# Fitting a minibinder to a peroxiredoxin surface

The surface our binder covers is built mostly from loops, with exposed leucines and prolines beside positively charged arginines. It belongs to a thioredoxin-dependent peroxiredoxin from a Deltaproteobacteria bacterium.

Here is the target: MDYHPFMHLRQGDAAPDFTLSGMPAGAYHLADQRGKVVVLAFYPGDFTPVCTRQLRHYEGQRQRLVSTGATLWAISTDDLELHERMAKSYALSFPLLSDPQGKVASLYGVRGLLGSARRSIFIIDPNGVIRYSKEELLSLSYRSVDDILNALHDSGLVPPGQ

And here is the starting minibinder, 86 residues long: DFEEGFAMLTPEEQEIIRQALRAGADDVPESEKPTAAEMVRLVRQLIAAKKKYPEGSPRRIFLAEVIEYLSELADLMAAEELEAAQ

Predicted complex (target, then binder):
């Protein structure tokens, strides 16, 4: 059982680098995002009710995140075929990254006992440093776009007048 | 609503959920609650049960919600067990 404790990564730690395939089709390499803020949204899986509500909410509020200049990547252990169906079914426009063996979830300390990623948000600054992390303890909640924007403001990653 | 979703399930599925929910029950002695490993086994059974229902069906949606909740609970229980063992 590949289980990693919650307390692996903290604010101020370097974000573990990775390259994952994703939808839209392509390779997504974290180090290529230097100079930009990256919001990583780990989630348990496609076509589950809370994850569907979360991802649809992010799509519906997408322009607010885009206006900050931040990149949003969503990561689960689902394969690309399921990600493609999820994105098409709900018209999702931001990348859904595939971590089928849970290696990136493990690097970030968010892989659960059942092998999927625990719902969590990491905000990574333009230098690749973690400035915010939040793991959800119960499946009924997720970080809203308001929560993510507040975290960006509190971390000094967006102008105060936003 | 939980009661409506629970009522849609087979007796076997209902019993699996009852066993799993003992982990958070106030009226169950700690020694009689499932361990994290037992929770994982119960959740795997629910995952298998969920697969019998079509995508989008009420039973599948309900089971998915319960599975997500119990999976998070199992993770928390495992962390507590690990801490207690150190």
């Amino acid at each position: 059982m590949d289980y990693h404790p919650f307390m692996h990564l903290r604010q101020g730690d370097a974000a573990p680098d990775f390259t994952l395939s994703g939808m839209p089709a392509g390779a997504y390499h974290l180090a290529d995002q230097r100079g930009k803020v990256v919001v990583l949204a780990f989630y348990p899986g496609d076509f589950t009710p809370v994850c569907t509500r979360q991802l649809r909410h992010y799509e519906g509020q997408r322009q607010r995140l885009v206006s900050t200049g931040a990149t949003l990547w969503a990561i689960s252990t689902d394969d690309l075929e399921l990600h493609e169906r999820m994105a098409k079914s709900y018209a999702l426009s931001f990348p859904l990254l595939s971590d089928p063996q849970g290696k990136v979830a493990s690097l970030y300390g968010v892989r659960g006992l059942l092998g999927s990623a625990r719902r969590s948000i990491f905000i990574i600054d333009p230098n690749g440093v973690i400035r915010y992390s939040k793991e959800e303890l119960l499946s009924l909640s997720y970080r809203s776009v308001d929560d993510i924007l507040n975290a960006l403001h509190d971390s000094g990653l967006v102008p105060p007048g936003q | 609503d939980f009661e409506e979703g629970f009522a849609m399930l087979t007796p076997e599925e209902q019993e699996i959920i009852r066993q799993a929910l003992r982990a958070g029950a106030d009226d169950v002695p700690e020694s009689e609650k499932p361990t994290a490993a037992e929770m994982v086994r119960l959740v795997r059974q629910l995952i298998a049960a969920k697969k019998k229902y079509p995508e989008g069906s009420p039973r599948r949606i309900f089971l998915a919600e319960v599975i997500e909740y119990l999976s998070e609970l199992a993770d928390l229980m495992a962390a507590e067990e690990l801490e207690a063992a150190q």

Its fourth helix makes most of the contacts, helped by the third. At each step we compare a variant with the working design, the best so far. Every structure and effect on binding here is computed by a predictive model, and none is measured.

## Step 1: I61D

We begin on helix 4, where binder I61 grazes target P49. Aspartate here is predicted to impair binding, and the variant has no reliable placement. So light a contact hardly explains this. We keep the starting design.

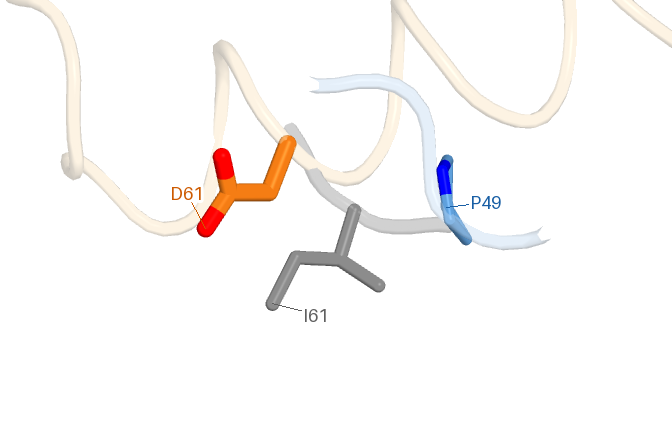
I61D beside target P49, with the old side chain gray, the new one orange and target residues blue. Each close-up shows one of several predicted models, with close polar atoms joined by dashes; the text goes by what most predictions agree on, which may be fewer bonds.

## Step 2: A64G+E68R+A78L

Binder A64 brushes target P49, E68 rests on P44 and salt-bridges to R119, and A78 lies against Y3. The triple mutation ranks lower, with no dependable pose. Arginine facing arginine may be repulsive, and glycine may loosen the helix, but we cannot separate the causes.

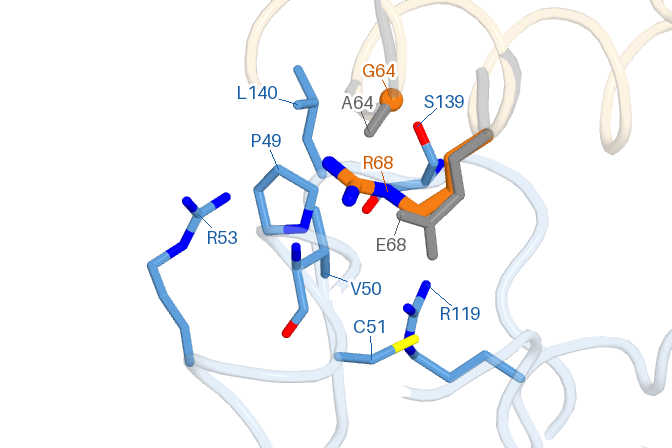
E68R and A64G, laid onto the earlier pose, near target P49, R53 and R119.

## Step 3: E72G+D75E+A85R

Binder E72 pairs with target R119 and hydrogen-bonds to the backbone of L138 and S139. Binder D75 bonds to target Y3 and L113, while A85 has no lasting partner. We get a predicted loss and an uncertain placement, perhaps because two polar anchors change together.

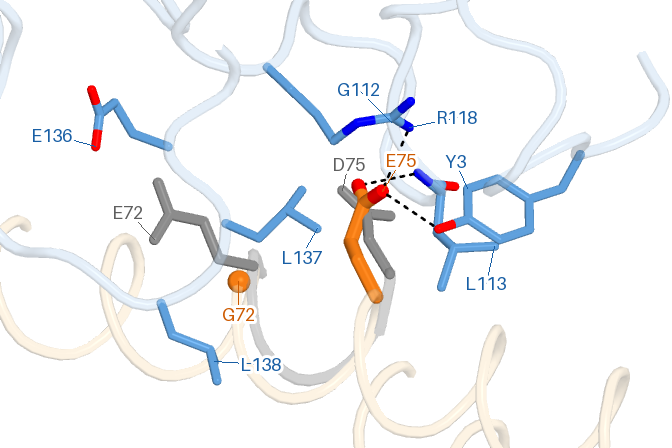
D75E and E72G among target Y3, L113, R118 and L138.

## Step 4: A78H

Now binder A78, against target Y3, changes alone. Histidine is predicted to improve binding, and it enters the working design. It sits against target L113, which suggests that the larger side chain reaches surface that alanine cannot.

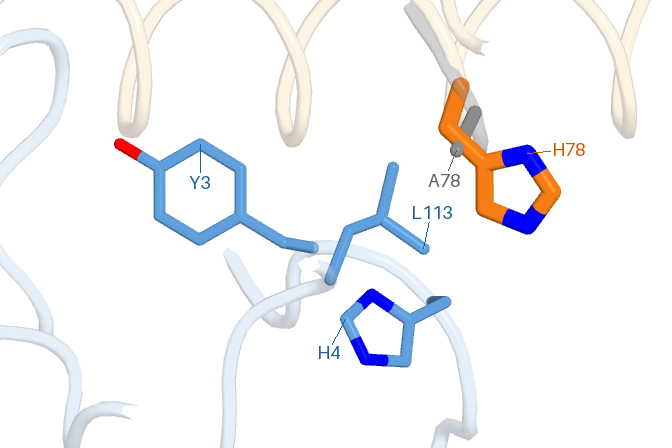
A78H with target Y3, H4 and L113.

## Step 5: I61D

With H78 in place, binder I61, still skimming target P49, again becomes aspartate. The ranking is essentially unchanged, so isoleucine stays. This time D61 settles against P49; its effect apparently depends on the rest of the binder.

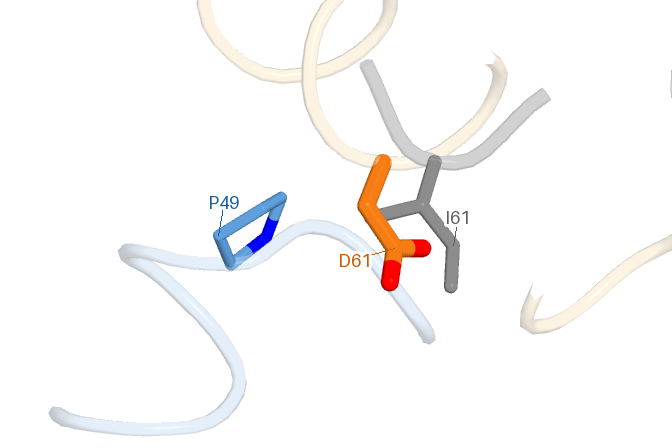
I61D next to target P49.

## Step 6: E72N

In the working design, E72 lies on target L138 and bonds to the backbone of S139. Asparagine brings a large predicted gain, and we carry it forward. N72 contacts target L137 and hydrogen-bonds to its backbone, so a shorter, neutral amide seems to suit this loop.

Elsewhere, binder I61 and A64 close onto target P49, and E65 pairs with R53. Binder E55 loses its salt bridge to target R85, and L73 eases away from L138.

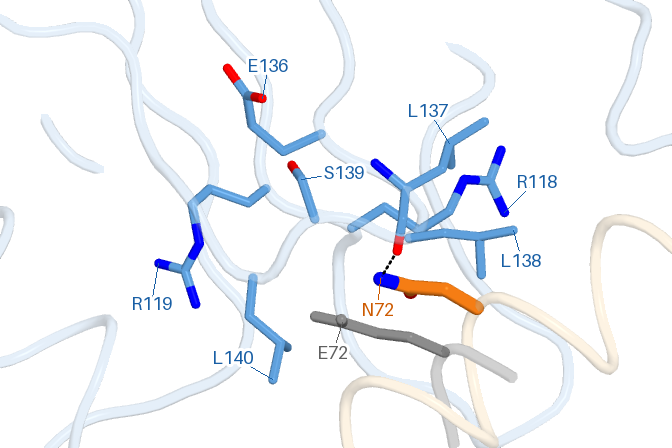
E72N beside target R119, L137, L138 and S139.

## Step 7: V40Y+I47Y+N72F

On helix 3, binder V40 nestles against target L113 and L114, and I47 grazes L114. On helix 4, N72 holds target L137. With aromatics at all three, the variant ranks far worse and has no convincing pose. Phenylalanine cannot hydrogen-bond as an amide does, and the rings may crowd the interface.

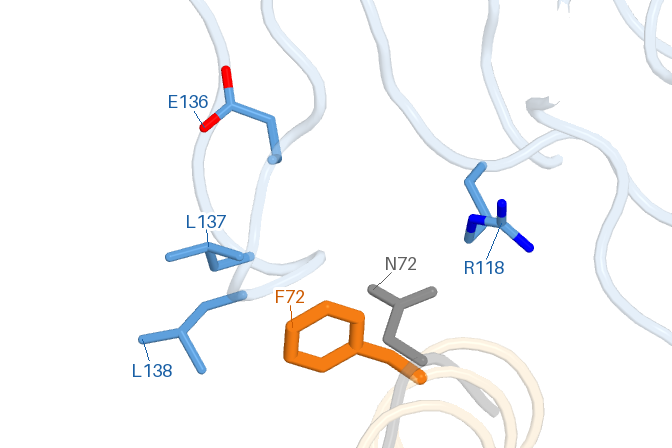
N72F near target R118, L137 and L138.

## Step 8: E68M+Y69E+L73Y

Binder E68 pairs with target R119, Y69 covers L138 and L140, and L73 just reaches L138. The predicted effect is strongly negative, leaving the pose unresolved. Removing a salt bridge and putting charge against leucines could both contribute.

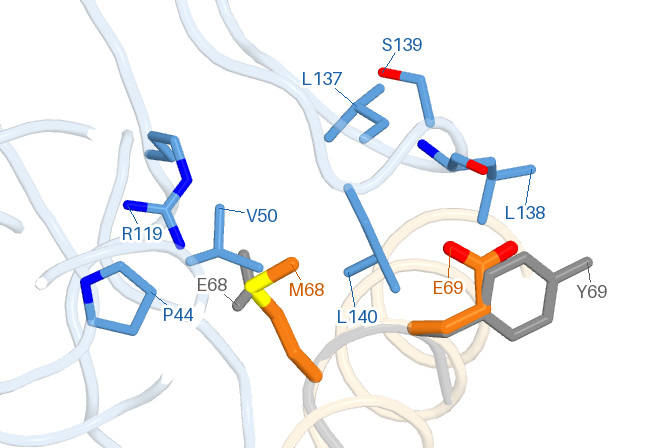
E68M and Y69E, overlaid on the earlier pose, near target R119, L138 and L140.

## Step 9: V40M

Consider binder V40 alone, against target L113 and L114. Methionine ranks far lower, and no clear docking emerges. Both residues are hydrophobic, so the likely issue is shape: this spot may need a compact side chain.

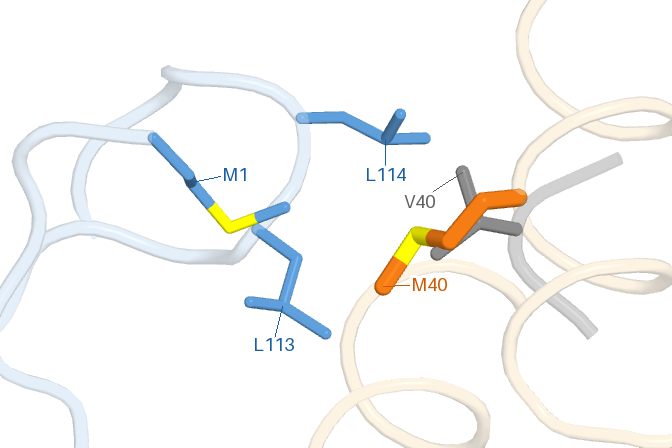
V40M with target M1, L113 and L114.

## Step 10: S71D

Binder S71 lightly touches target L114. Aspartate is predicted to impair binding severely, and the placement becomes unreliable. A carboxylate beside leucine probably sheds water without finding a compensating partner.

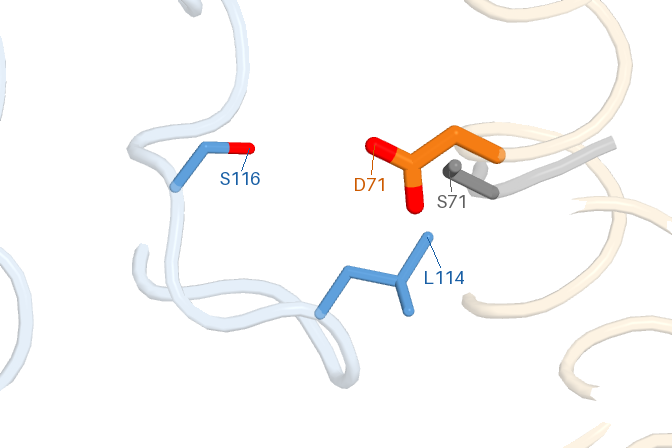
S71D beside target L114 and S116.

## Step 11: E65T

Binder E65 leans on target P49 and salt-bridges to R53. Threonine ranks about level, so the working design stands. T65 only brushes target P49 and L140, while binder L73 regains L138 and H78 loses contact with P5. The bridge to R53 appears dispensable.

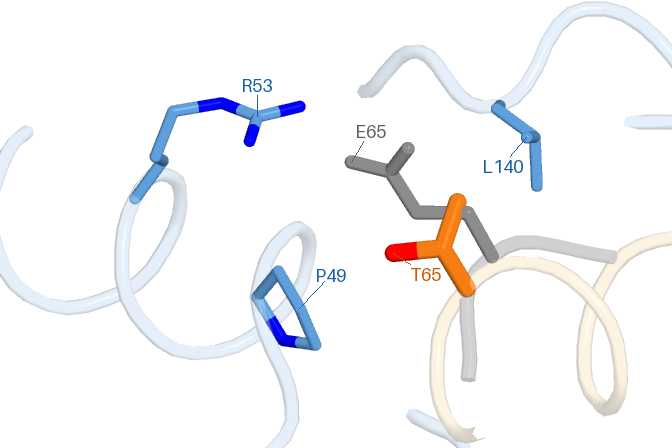
E65T among target P49, R53 and L140.

## Step 12: A23S+I61D+E65T

Binder A23, on helix 2, has no consistent target contact. I61 and E65 both meet target P49, and E65 also pairs with R53. Together the mutations rank higher, and all three join the working design.

S23 remains off the interface, D61 keeps P49, and T65 makes only glancing contacts. Binder E55 recovers its bridge to target R85, and A64 shifts from P49 to T48. A small repositioning may explain the gain, but we cannot credit any one mutation.

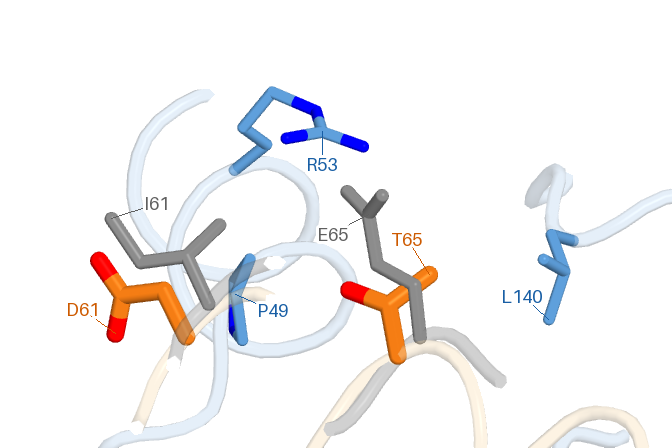
E65T and I61D near target P49, R53 and L140.

## Step 13: V40W+V43W+A64V

Binder V40 and V43 share target L114, V40 also touches L113, and A64 meets T48. Enlarging all three gives a large predicted loss, with no trustworthy pose. Crowding is plausible, as with the other large residues at position 40.

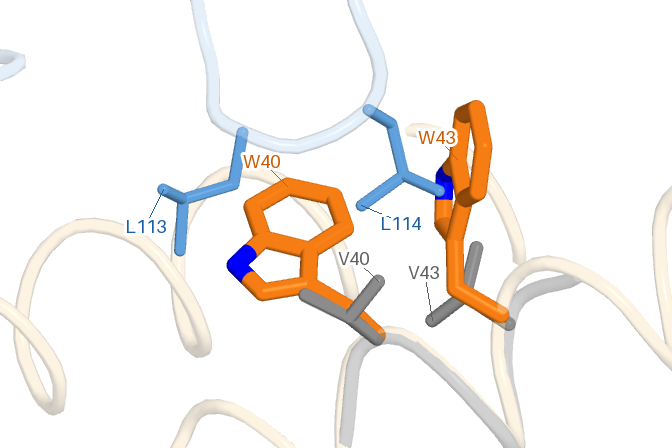
V40W and V43W, laid onto the earlier pose, beside target L113 and L114.

## Step 14: E68R

Binder E68 lies against target P44 and L140 and pairs with R119. Reversing its charge ranks far worse. R68 finds target P44 and T48, even bonding to the P44 backbone, and binder N72 adds contacts with L138 and S139. But the R119 bridge disappears, as do contacts from binder E55, D61 and A64. The new contacts apparently cannot replace these.

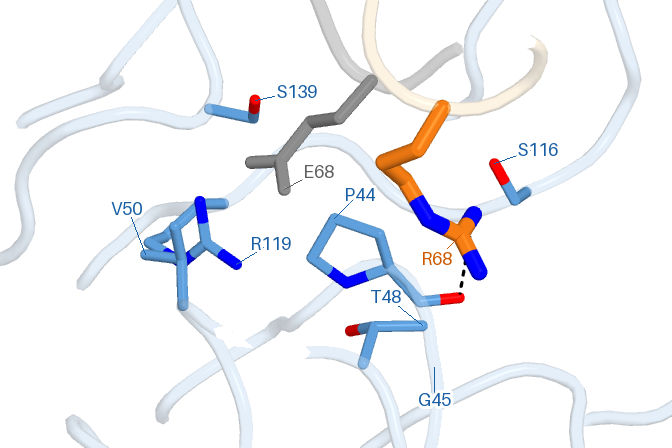
E68R with target P44, T48 and R119.

## Step 15: R44W+S71W+D75W

Binder R44 and S71 rest on target L114. Binder D75 touches target F6 and G112, bonds to the L113 backbone and pairs with R118. Three tryptophans have a strongly negative predicted effect, and the binder cannot be placed with confidence. Excess bulk and the missing carboxylate are both plausible causes.

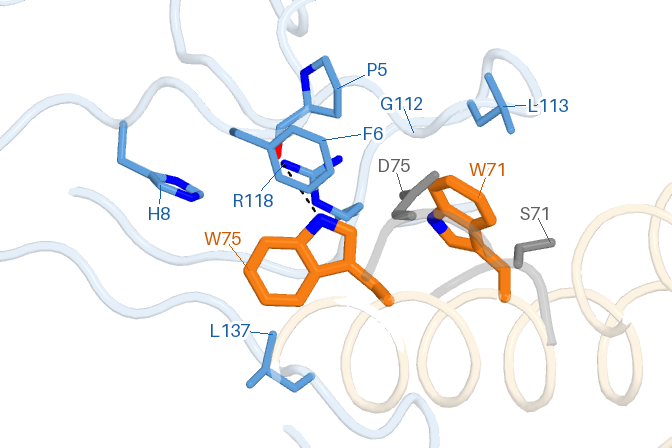
D75W and S71W near target F6, G112, L113 and R118.

## The resulting design: A23S+I61D+E65T+E72N+A78H

Our best design comes from step 12, and it ranks far better than the start, with a confidently predicted interface.

Its sequence is: DFEEGFAMLTPEEQEIIRQALRSGADDVPESEKPTAAEMVRLVRQLIAAKKKYPEGSPRRDFLATVIEYLSNLADLMHAEELEAAQ

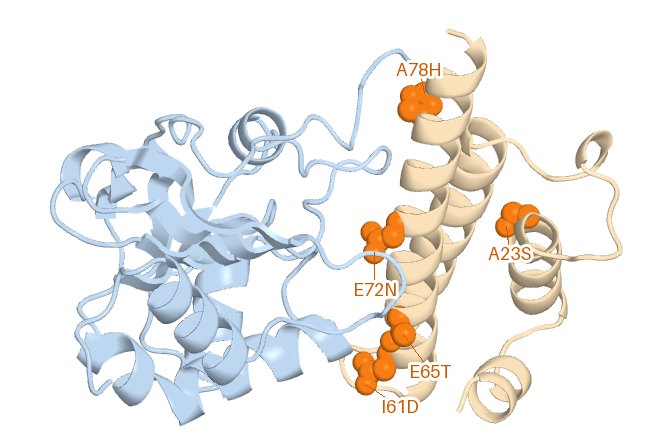
The whole complex, with the target pale blue, the binder pale orange and side chains that differ from the start as orange spheres.

So what does this target want? Around its L113 and L114, the predictions favor compact binder residues: valines at 40 and 43, and a small, uncharged serine at 71. Histidine at 78 reaches target L113 and, in this complex, the Y3 backbone. Binder Y69, L73 and L76 give target L138 a hydrophobic cover.

Among polar contacts, they favor binder glutamate at 68 facing target R119, aspartate at 75 facing R118, and asparagine at 72 for the L137 backbone. The evidence is most direct for binder positions 40, 68, 71, 72 and 78, each changed alone. Position 65 is more forgiving, and 61 depends on context.

The predictions argue against positive charge at 68, negative charge at 71, and bulky replacements where helix 3 meets the target's leucines.